Engineer: The target is a RiboL-PSP-HEPN domain-containing protein from Brevundimonas.

Target sequence: MKTYAEALEPDARYRIVMTDDPVDGLRPLSFRDHYDMVADLELPAGAPDVVVRIYARALNALIYGWLDYELMVVAAGQALASLEFALKTRLGADAKKMPGLARRLGYAVDRNILSPPQKSQWGDDHQLLVHIRNEIAHGSEHVYPPNLAAIIFDRCRALICELNDLPAPNLRQR

Starting minibinder: MIILLFLFMGKLDKKLVDLSNELAEAIENGEDYKDVAEKLAKASREFAKKNGIPSEYFDRYIAFYPYLQ

The two are predicted to dock like this:
Amino acid sequence: MKTYAEALEPDARYRIVMTDDPVDGLRPLSFRDHYDMVADLELPAGAPDVVVRIYARALNALIYGWLDYELMVVAAGQALASLEFALKTRLGADAKKMPGLARRLGYAVDRNILSPPQKSQWGDDHQLLVHIRNEIAHGSEHVYPPNLAAIIFDRCRALICELNDLPAPNLRQR
Amino acid sequence: MIILLFLFMGKLDKKLVDLSNELAEAIENGEDYKDVAEKLAKASREFAKKNGIPSEYFDRYIAFYPYLQ
């Protein structure tokens, strides 16, 4: 647990986190840089209210990962929970027959609700998200850096948008 | 795809690990870290390109796990 003094400070692990700014070049990451990246991960309007609330909780946890680097994995878990809830909402009664993230994603693909994921020799985005969710649920010993957390959020957001017939989000804002 | 990033977290490229540790050491010692940071940024982009990962995630956050040994 952080001491009172530590809780008010940026997590010491950010001392070695850099950003490559298109104007200023390579420099230490600021809180503004972190906040702007998190803001770029927001859901567009149109998802169900409960999904939006769970996803916003995840985004807020990601923001305060600035104060505690271990919150990245907590935030990622909440992003995955928002996706699981979005699947439950979209699939309705059928979701009760398809427990868990893997089966719900597979069923959504089989029903043409989601596009098939792109495959590679190492797997696909659905397999990655399922694996990460299972690691977090069993207790992950891993520290999730902010770039991995951002990728998990972006993949969850894209699937939530697709489930709700919203345009695919674009991360390219810099 | 994104599964490569998961393998990255569990099986970090030795070059990226070594550069991350070198950066951390330079910062801890109060040394000029700019050259090491530039090498790490370049290695990060090469890793992203090799593995089909959008480089924006690595341009906005140049951060790797075992930076404190």
């Amino acid at each position: 647990m952080k001491t009172y003094a530590e809780a008010l400070e940026p997590d010491a692990r950010y001392r070695i986190v850099m950003t490559d700014d298109p104007v200023d070049g390579l420099r230490p990451l600021s809180f503004r840089d972190h906040y702007d990246m998190v803001a770029d991960l927001e859901l567009p309007a149109g998802a169900p209210d409960v999904v939006v609330r769970i996803y916003a909780r995840a985004l807020n946890a990601l923001i305060y990962g600035w104060l505690d680097y271990e919150l990245m994995v907590v935030a990622a878990g909440q992003a995955l929970a928002s996706l699981e809830f979005a699947l439950k909402t979209r699939l309705g009664a059928d979701a009760k027959k398809m427990p868990g993230l893997a089966r719900r994603l597979g069923y959504a693909v089989d029903r043409n609700i989601l596009s098939p994921p792109q495959k590679s020799q190492w797997g696909d985005d659905h397999q990655l998200l399922v694996h990460i969710r299972n690691e977090i649920a069993h207790g992950s010993e891993h520290v999730y850096p902010p770039n991995l957390a951002a990728i998990i959020f972006d993949r969850c957001r894209a699937l939530i948008c697709e489930l709700n017939d919203l345009p695919a989000p674009n991360l390219r804002q810099r | 795809m994104i599964i490569l990033l998961f393998l990255f977290m569990g099986k970090l490229d030795k070059k990226l690990v070594d550069l991350s540790n070198e950066l951390a050491e330079a910062i801890e010692n109060g040394e000029d870290y700019k050259d090491v940071a530039e090498k790490l940024a370049k290695a990060s982009r090469e890793f992203a390109k090799k593995n089909g990962i959008p480089s924006e995630y690595f341009d906005r956050y140049i951060a790797f796990y075992p930076y404190l040994q």

Analyst: Nothing here is measured; all structures and effects on binding are computed predictions.

Engineer: Binder I27 touches target I16, while binder Y57 lies against target M37, A150, I151 and L171 and hydrogen-bonds to D154. Is the I27V/Y57D mutant predicted to bind more strongly?

Analyst: No, it is predicted to bind far more weakly, with no reliable placement on the target. Putting a charge in Y57's largely nonpolar site is the likelier cause, though the edits come together. The starting design stays.

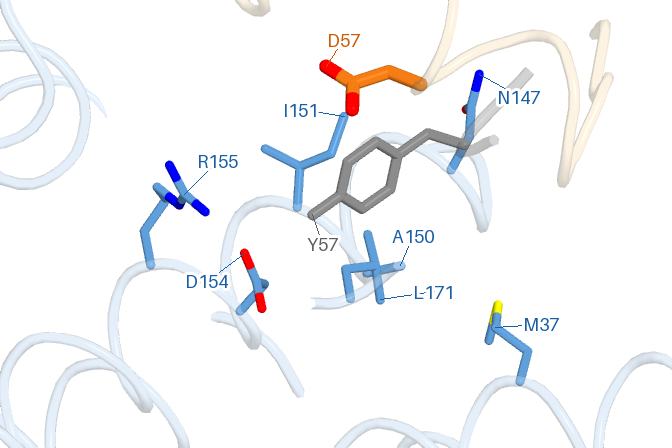
Binder Y57D near target M37, I151 and D154, with the old side chain gray, the new one orange and target residues blue. Throughout, dashed lines are the polar contacts of just the one model drawn; the description keeps to bonds found in a majority of the models.

Engineer: Binder M9 rests on target P145 and L148. Does M9L make a better or a worse binder?

Analyst: Neither; predicted binding is comparable, and the edit is not kept. Leucine meets target H142 and Y144, while binder F8 takes over target L148, which may compensate.

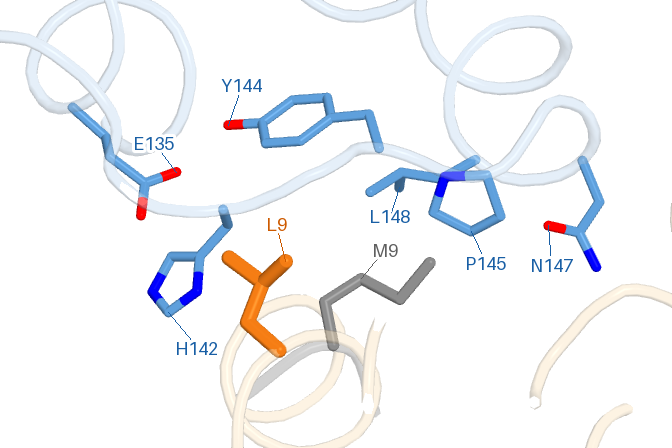
Binder M9L among target H142, Y144, P145 and L148.

Engineer: Binder F6 contacts target L128, H131, I132 and E135. Binder R60 forms a salt bridge with target D40, touches M37 and R174, and has a backbone hydrogen bond to T19. True or false: F6D/R60G would favor binding.

Analyst: False; it is predicted to disfavor binding heavily and is dropped. No dependable complex emerges. Losing aromatic packing or the salt bridge could each be responsible, and glycine may loosen the helix.

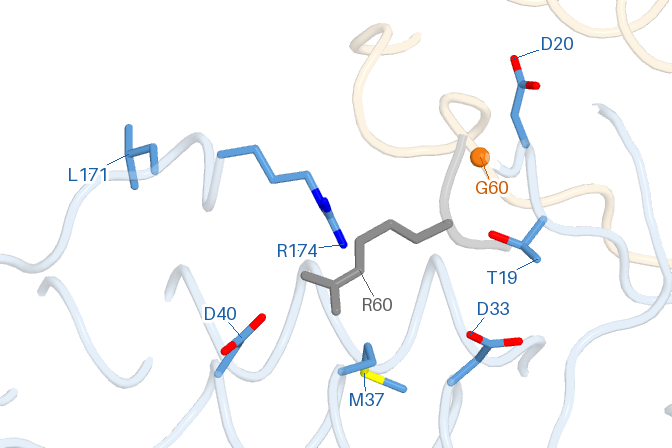
Binder R60G beside target T19, M37, D40 and R174.

Engineer: Binder I3 touches target W122, G123 and L128. Binder A63, in a loop, touches target V17 and P146, with a backbone hydrogen bond to N147. If I introduce I3L/A63Y, does binding go down?

Analyst: Yes, predicted binding drops, so neither edit stays. The binder shifts, its L3 reaches target L148 and I151, and its Y63 finds no lasting partner. Tyrosine may be too bulky there, but its effect is not isolated.

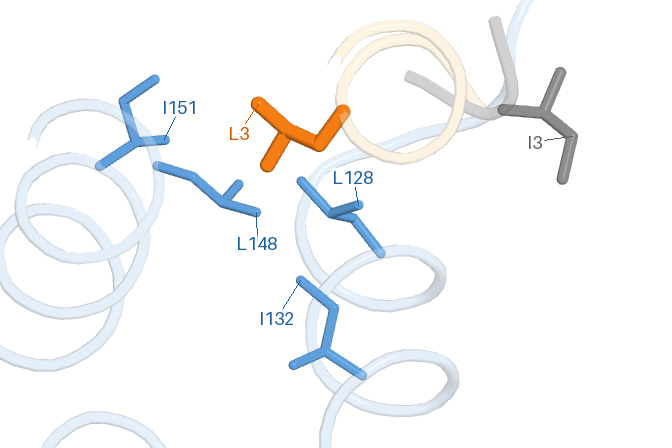
Binder I3L near target L128, L148 and I151, with the old binder laid onto the new pose.

Engineer: Binder Y61 sits among target L29, M37, P146 and N147, hydrogen-bonding to H34 and, through backbone, N147. Binder F6 covers the patch around target L128. Up, down or flat after F6L/Y61F?

Analyst: Down in the prediction, so the pair is discarded. The binder's position becomes uncertain. Phenylalanine lacks the hydroxyl that presumably bonds to target H34, although F6L may contribute too.

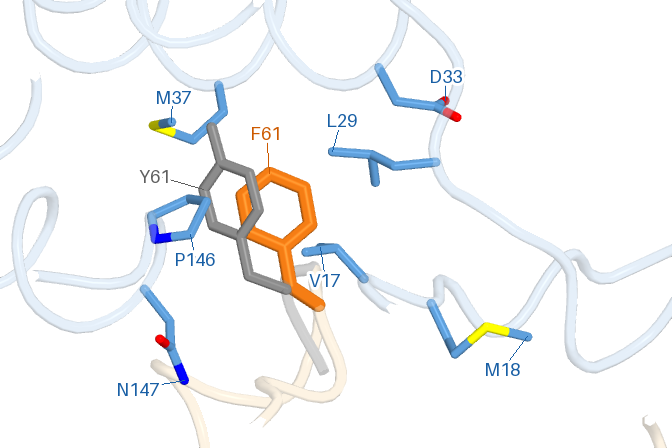
Binder Y61F among target L29, M37, P146 and N147.

Engineer: Binder F6 is still on that patch. Is F6Y predicted to bind more strongly?

Analyst: No, the prediction is comparable, and F6 stays. The binder shifts, tyrosine only grazes target W122, and binder F8 picks up target L148. The first helix seems to have several similarly useful placements.

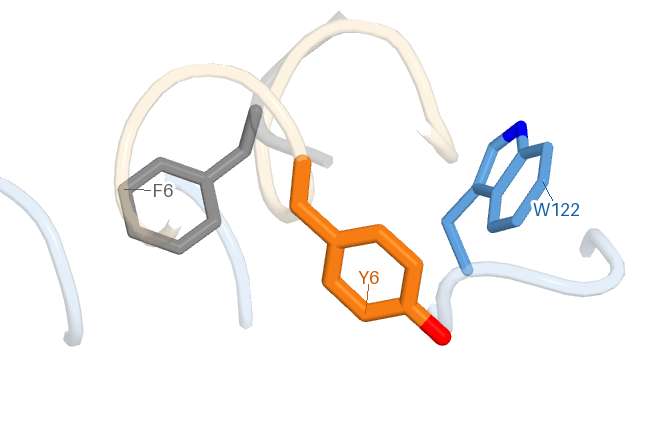
Binder F6Y near target W122, with the old binder overlaid on the new pose.

Engineer: Binder I3 lies against target W122, G123 and L128. Does I3E make the binder better or worse?

Analyst: Neither; modelled binding is similar, so I3 remains. Glutamate keeps only target W122, while binder L4 and F8 reach target I151 and L148, respectively. That repacking probably offsets the loss.

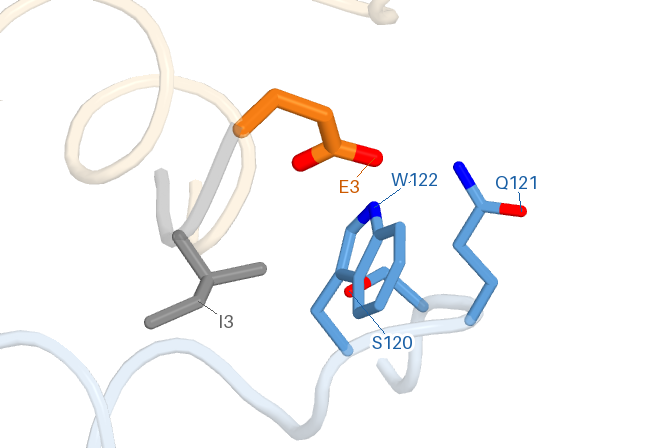
Binder I3E near target Q121 and W122, with the old binder overlaid.

Engineer: Back to binder A63, beside target V17, P146 and N147. True or false: A63D would favor binding.

Analyst: True; the predicted gain is large, making this the best design so far. Aspartate keeps target V17 and the backbone bond to N147, and adds a hydrogen bond to Y69. Binder I62 also gains target T19, and binder P66 gains target V143 and P145. A short hydrogen-bond acceptor seems to seat the whole loop.

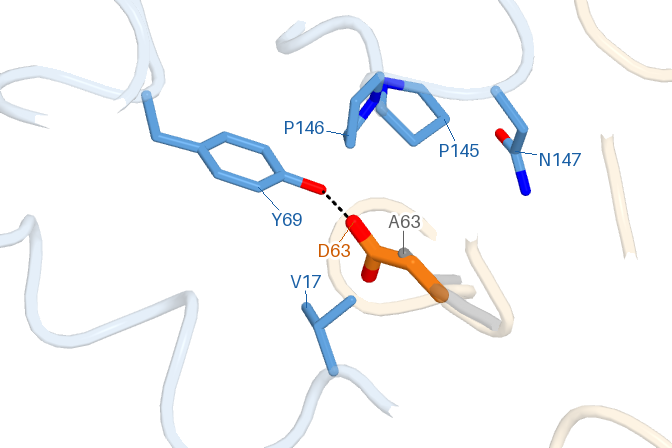
Binder A63D beside target V17, Y69 and N147.

Engineer: In that design, binder F64 has no persistent target contact. If I add F64A, does binding go down?

Analyst: Yes, predicted binding falls sharply, so F64 stays. Alanine touches target I16, but binder D63 loses its packing against target Y69 and its backbone bond to N147. The ring may brace the loop from within the binder.

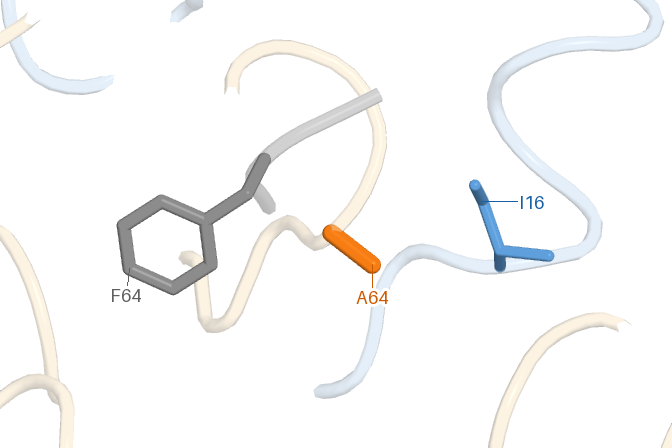
Binder F64A near target I16, with the old binder overlaid.

Engineer: Binder Y65 leans on target R13, I16 and Y69. Up, down or flat after Y65N?

Analyst: Flat, as computed, and the edit is not kept. Asparagine touches the same residues and hydrogen-bonds to the backbone of target R13, suggesting that this ring is dispensable.

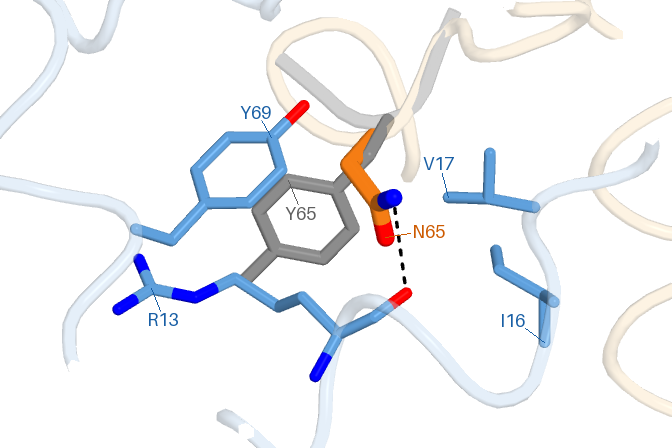
Binder Y65N among target R13, I16 and Y69.

Engineer: Binder L7, in the first helix, has no regular partner on the target. Is L7Q predicted to bind more strongly?

Analyst: No, it appears comparable in the model, so L7 remains. Glutamine finds no partner either, which may be why its polarity is tolerated in this arrangement.

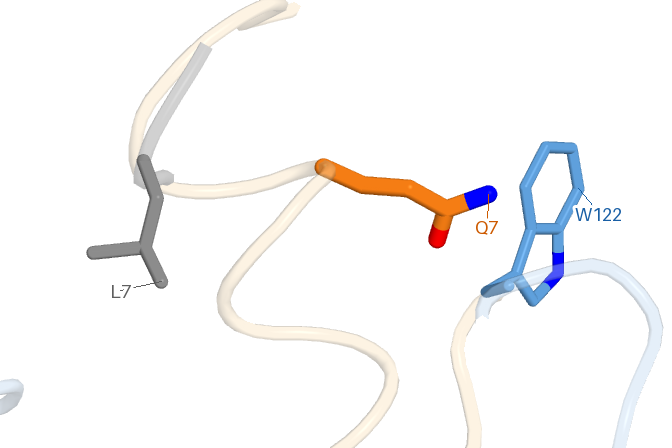
Binder L7Q with target W122, the old binder overlaid.

Engineer: Binder I2 touches target L128, and binder I27 touches target I16. Does I2S/I27V give a better or a worse binder?

Analyst: A better one, by prediction; both edits join A63D in the best design so far. Serine only brushes target W122 and G123, while valine contacts R15 and I16. Binder I3, L4 and L5 gain target W122, I151 and H131, respectively. A better seated first helix may explain the gain, but neither edit can be credited alone.

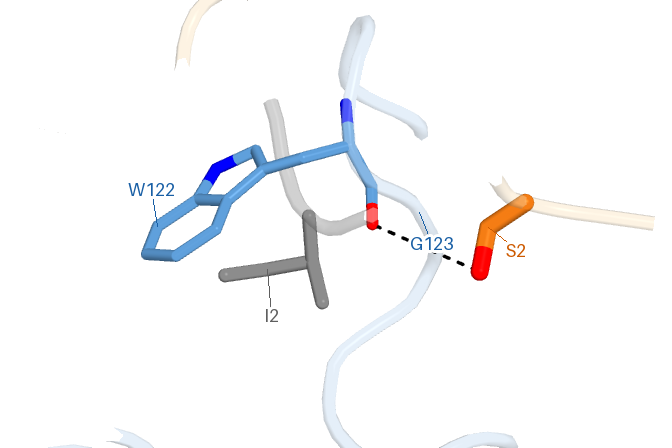
Binder I2S near target W122 and G123, with the old binder overlaid.

Engineer: Binder L23 rests on target M18, and binder F64 still lacks a steady partner. True or false: relative to the best design so far, L23Y/F64A would favor binding.

Analyst: False; it is expected to weaken binding and is set aside. Tyrosine touches target I16 and M18, and alanine skims I16. The binder shifts, and its L4 and L5 lose target L128, I151 and H131. Added bulk or lost loop support could be behind this.

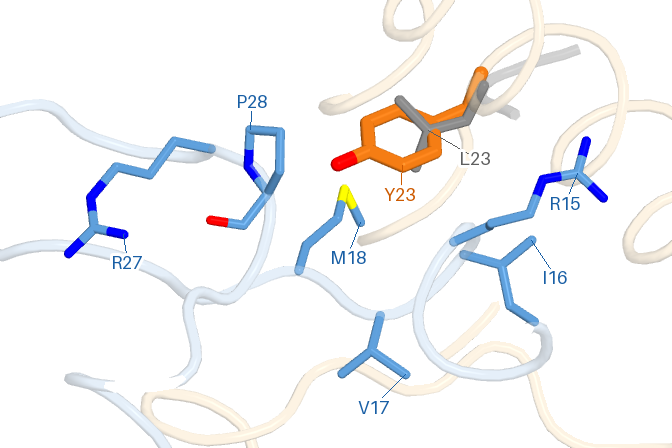
Binder L23Y near target I16 and M18, with the old binder overlaid.

Engineer: Binder E56 touches target L171 and Q173 and hydrogen-bonds to the R174 backbone. Binder D63 holds target V17, Y69 and N147. If I introduce E56D/D63L, does binding go down?

Analyst: Yes, the predicted drop is large, and both edits are rejected. The shorter binder D56 hardly reaches target R172. Leucine meets target P145 and N147 but cannot hydrogen-bond to Y69, and binder Y61 loses its backbone bond to target N147. Lost polar anchoring at either site could account for it.

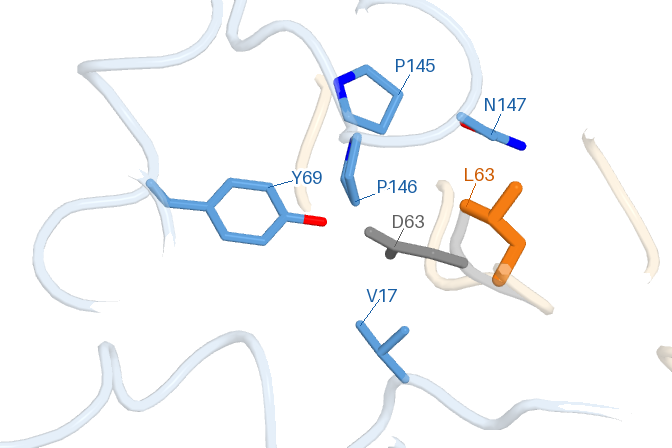
Binder D63L among target Y69, P145 and N147.

Engineer: Binder L23 remains against target M18. Up, down or flat after L23Y alone?

Analyst: Down, in the model, so leucine stays. Tyrosine reaches target I16, M18 and P28, but binder L4, L5 and V27 lose target I151, H131 and R15, respectively. The larger ring seems to gain local contact at the expense of fit elsewhere.

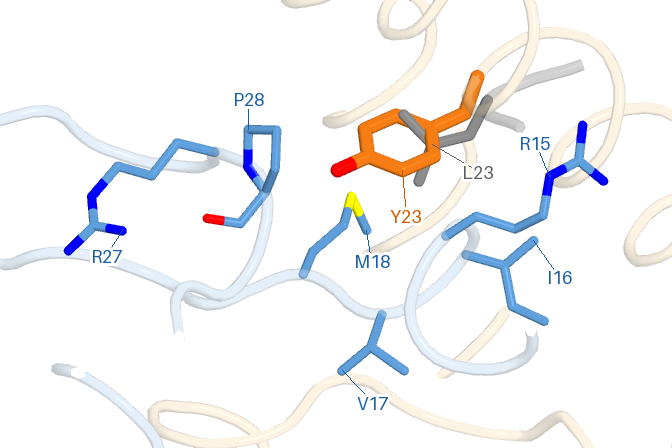
Binder L23Y near target I16, M18 and P28, with the old binder overlaid.

Engineer: Binder D59 makes backbone hydrogen bonds with target T19 and D20, close to D20's like charge. Binder F64 has no stable target contact. Is D59T/F64A predicted to bind more strongly?

Analyst: No, it is predicted to bind far more weakly and is dropped. Threonine keeps those bonds and adds one to target R174, while alanine pairs backbones with target I16. These local gains do not explain the result. The first helix loses contacts, and F64A was harmful alone earlier, so D59T's own effect is unclear.

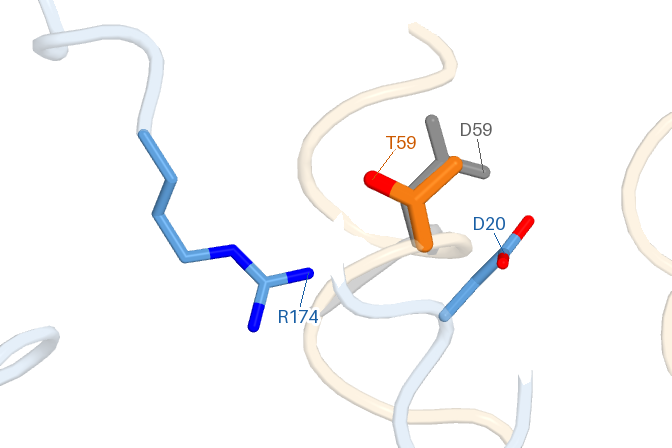
Binder D59T beside target D20 and R174.

Engineer: Binder M9 now only grazes target H131 and H142. Does M9L make this design better or worse?

Analyst: Worse, as predicted, so methionine stays. Leucine holds no target contact, binder F8 loses target I132, and binder E56 loses its bond to target R174. The edit was neutral earlier, so its cost probably depends on how the helix sits.

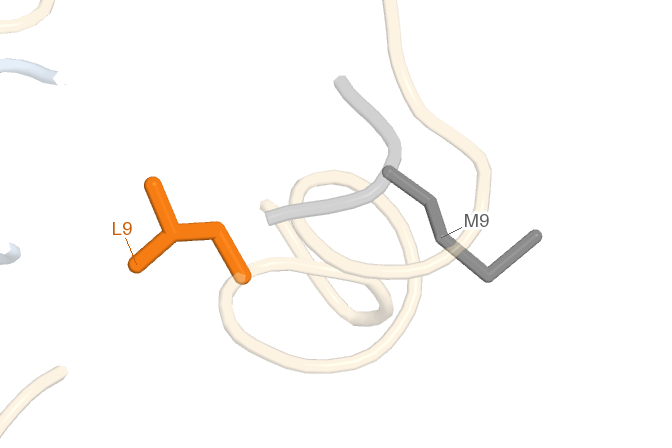
Binder M9L with the old binder overlaid and no target residue close enough to draw.

Engineer: Binder L7 now lies against target L148. If I introduce L7K, does binding go down?

Analyst: Yes, computed binding drops, and the edit is not kept. Lysine makes no lasting contact, and binder I3, L4 and L5 lose target W122, I151 and H131. Glutamine was tolerated when this position had no partner; facing a leucine, it seems to need a nonpolar side chain.

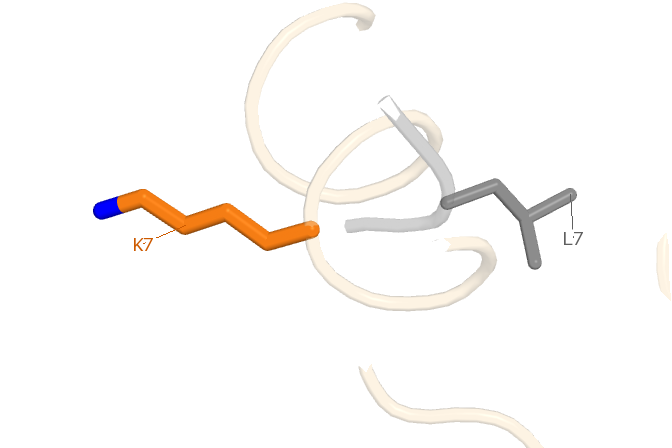
Binder L7K with the old binder overlaid and no target residue close enough to draw.

Engineer: Which design comes out best overall?

Analyst: The I2S/I27V/A63D mutant, predicted to bind far better than the start, with a confidently modelled interface.

Final sequence: MSILLFLFMGKLDKKLVDLSNELAEAVENGEDYKDVAEKLAKASREFAKKNGIPSEYFDRYIDFYPYLQ

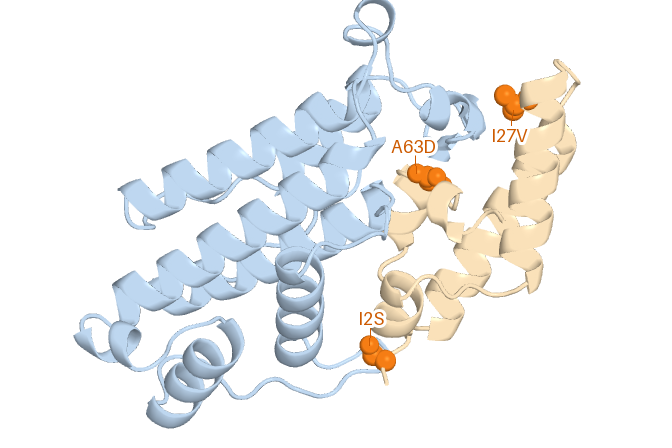
The final complex, with the target pale blue, the binder pale orange and side chains that differ from the start as orange spheres.

Engineer: What does this target want from a binder?

Analyst: The predictions favor a binder whose fourth helix and following loop carry the interface. Binder D59 and I62 pair backbones with target D20 and M18. The clearest preference is aspartate at binder position 63, bonding to target Y69, with phenylalanine at binder position 64 as apparent support. Binder Y57, R60 and Y61 combine packing with polar bonds to target D154, D40 and H34, respectively. They look worth keeping, as does binder E56, though each is changed only alongside another edit.

The predictions also favor nonpolar side chains at binder positions 4, 7 and 8, covering the target surface around L128, L148 and I151, and moderately sized aliphatic ones at binder positions 23 and 27, against target M18 and I16. Binder position 65 accepts tyrosine or asparagine. The binder edits to avoid are tyrosine at 23, alanine at 64, probably bulky residues at 63 and, in the final arrangement, lysine at 7 or leucine at 9.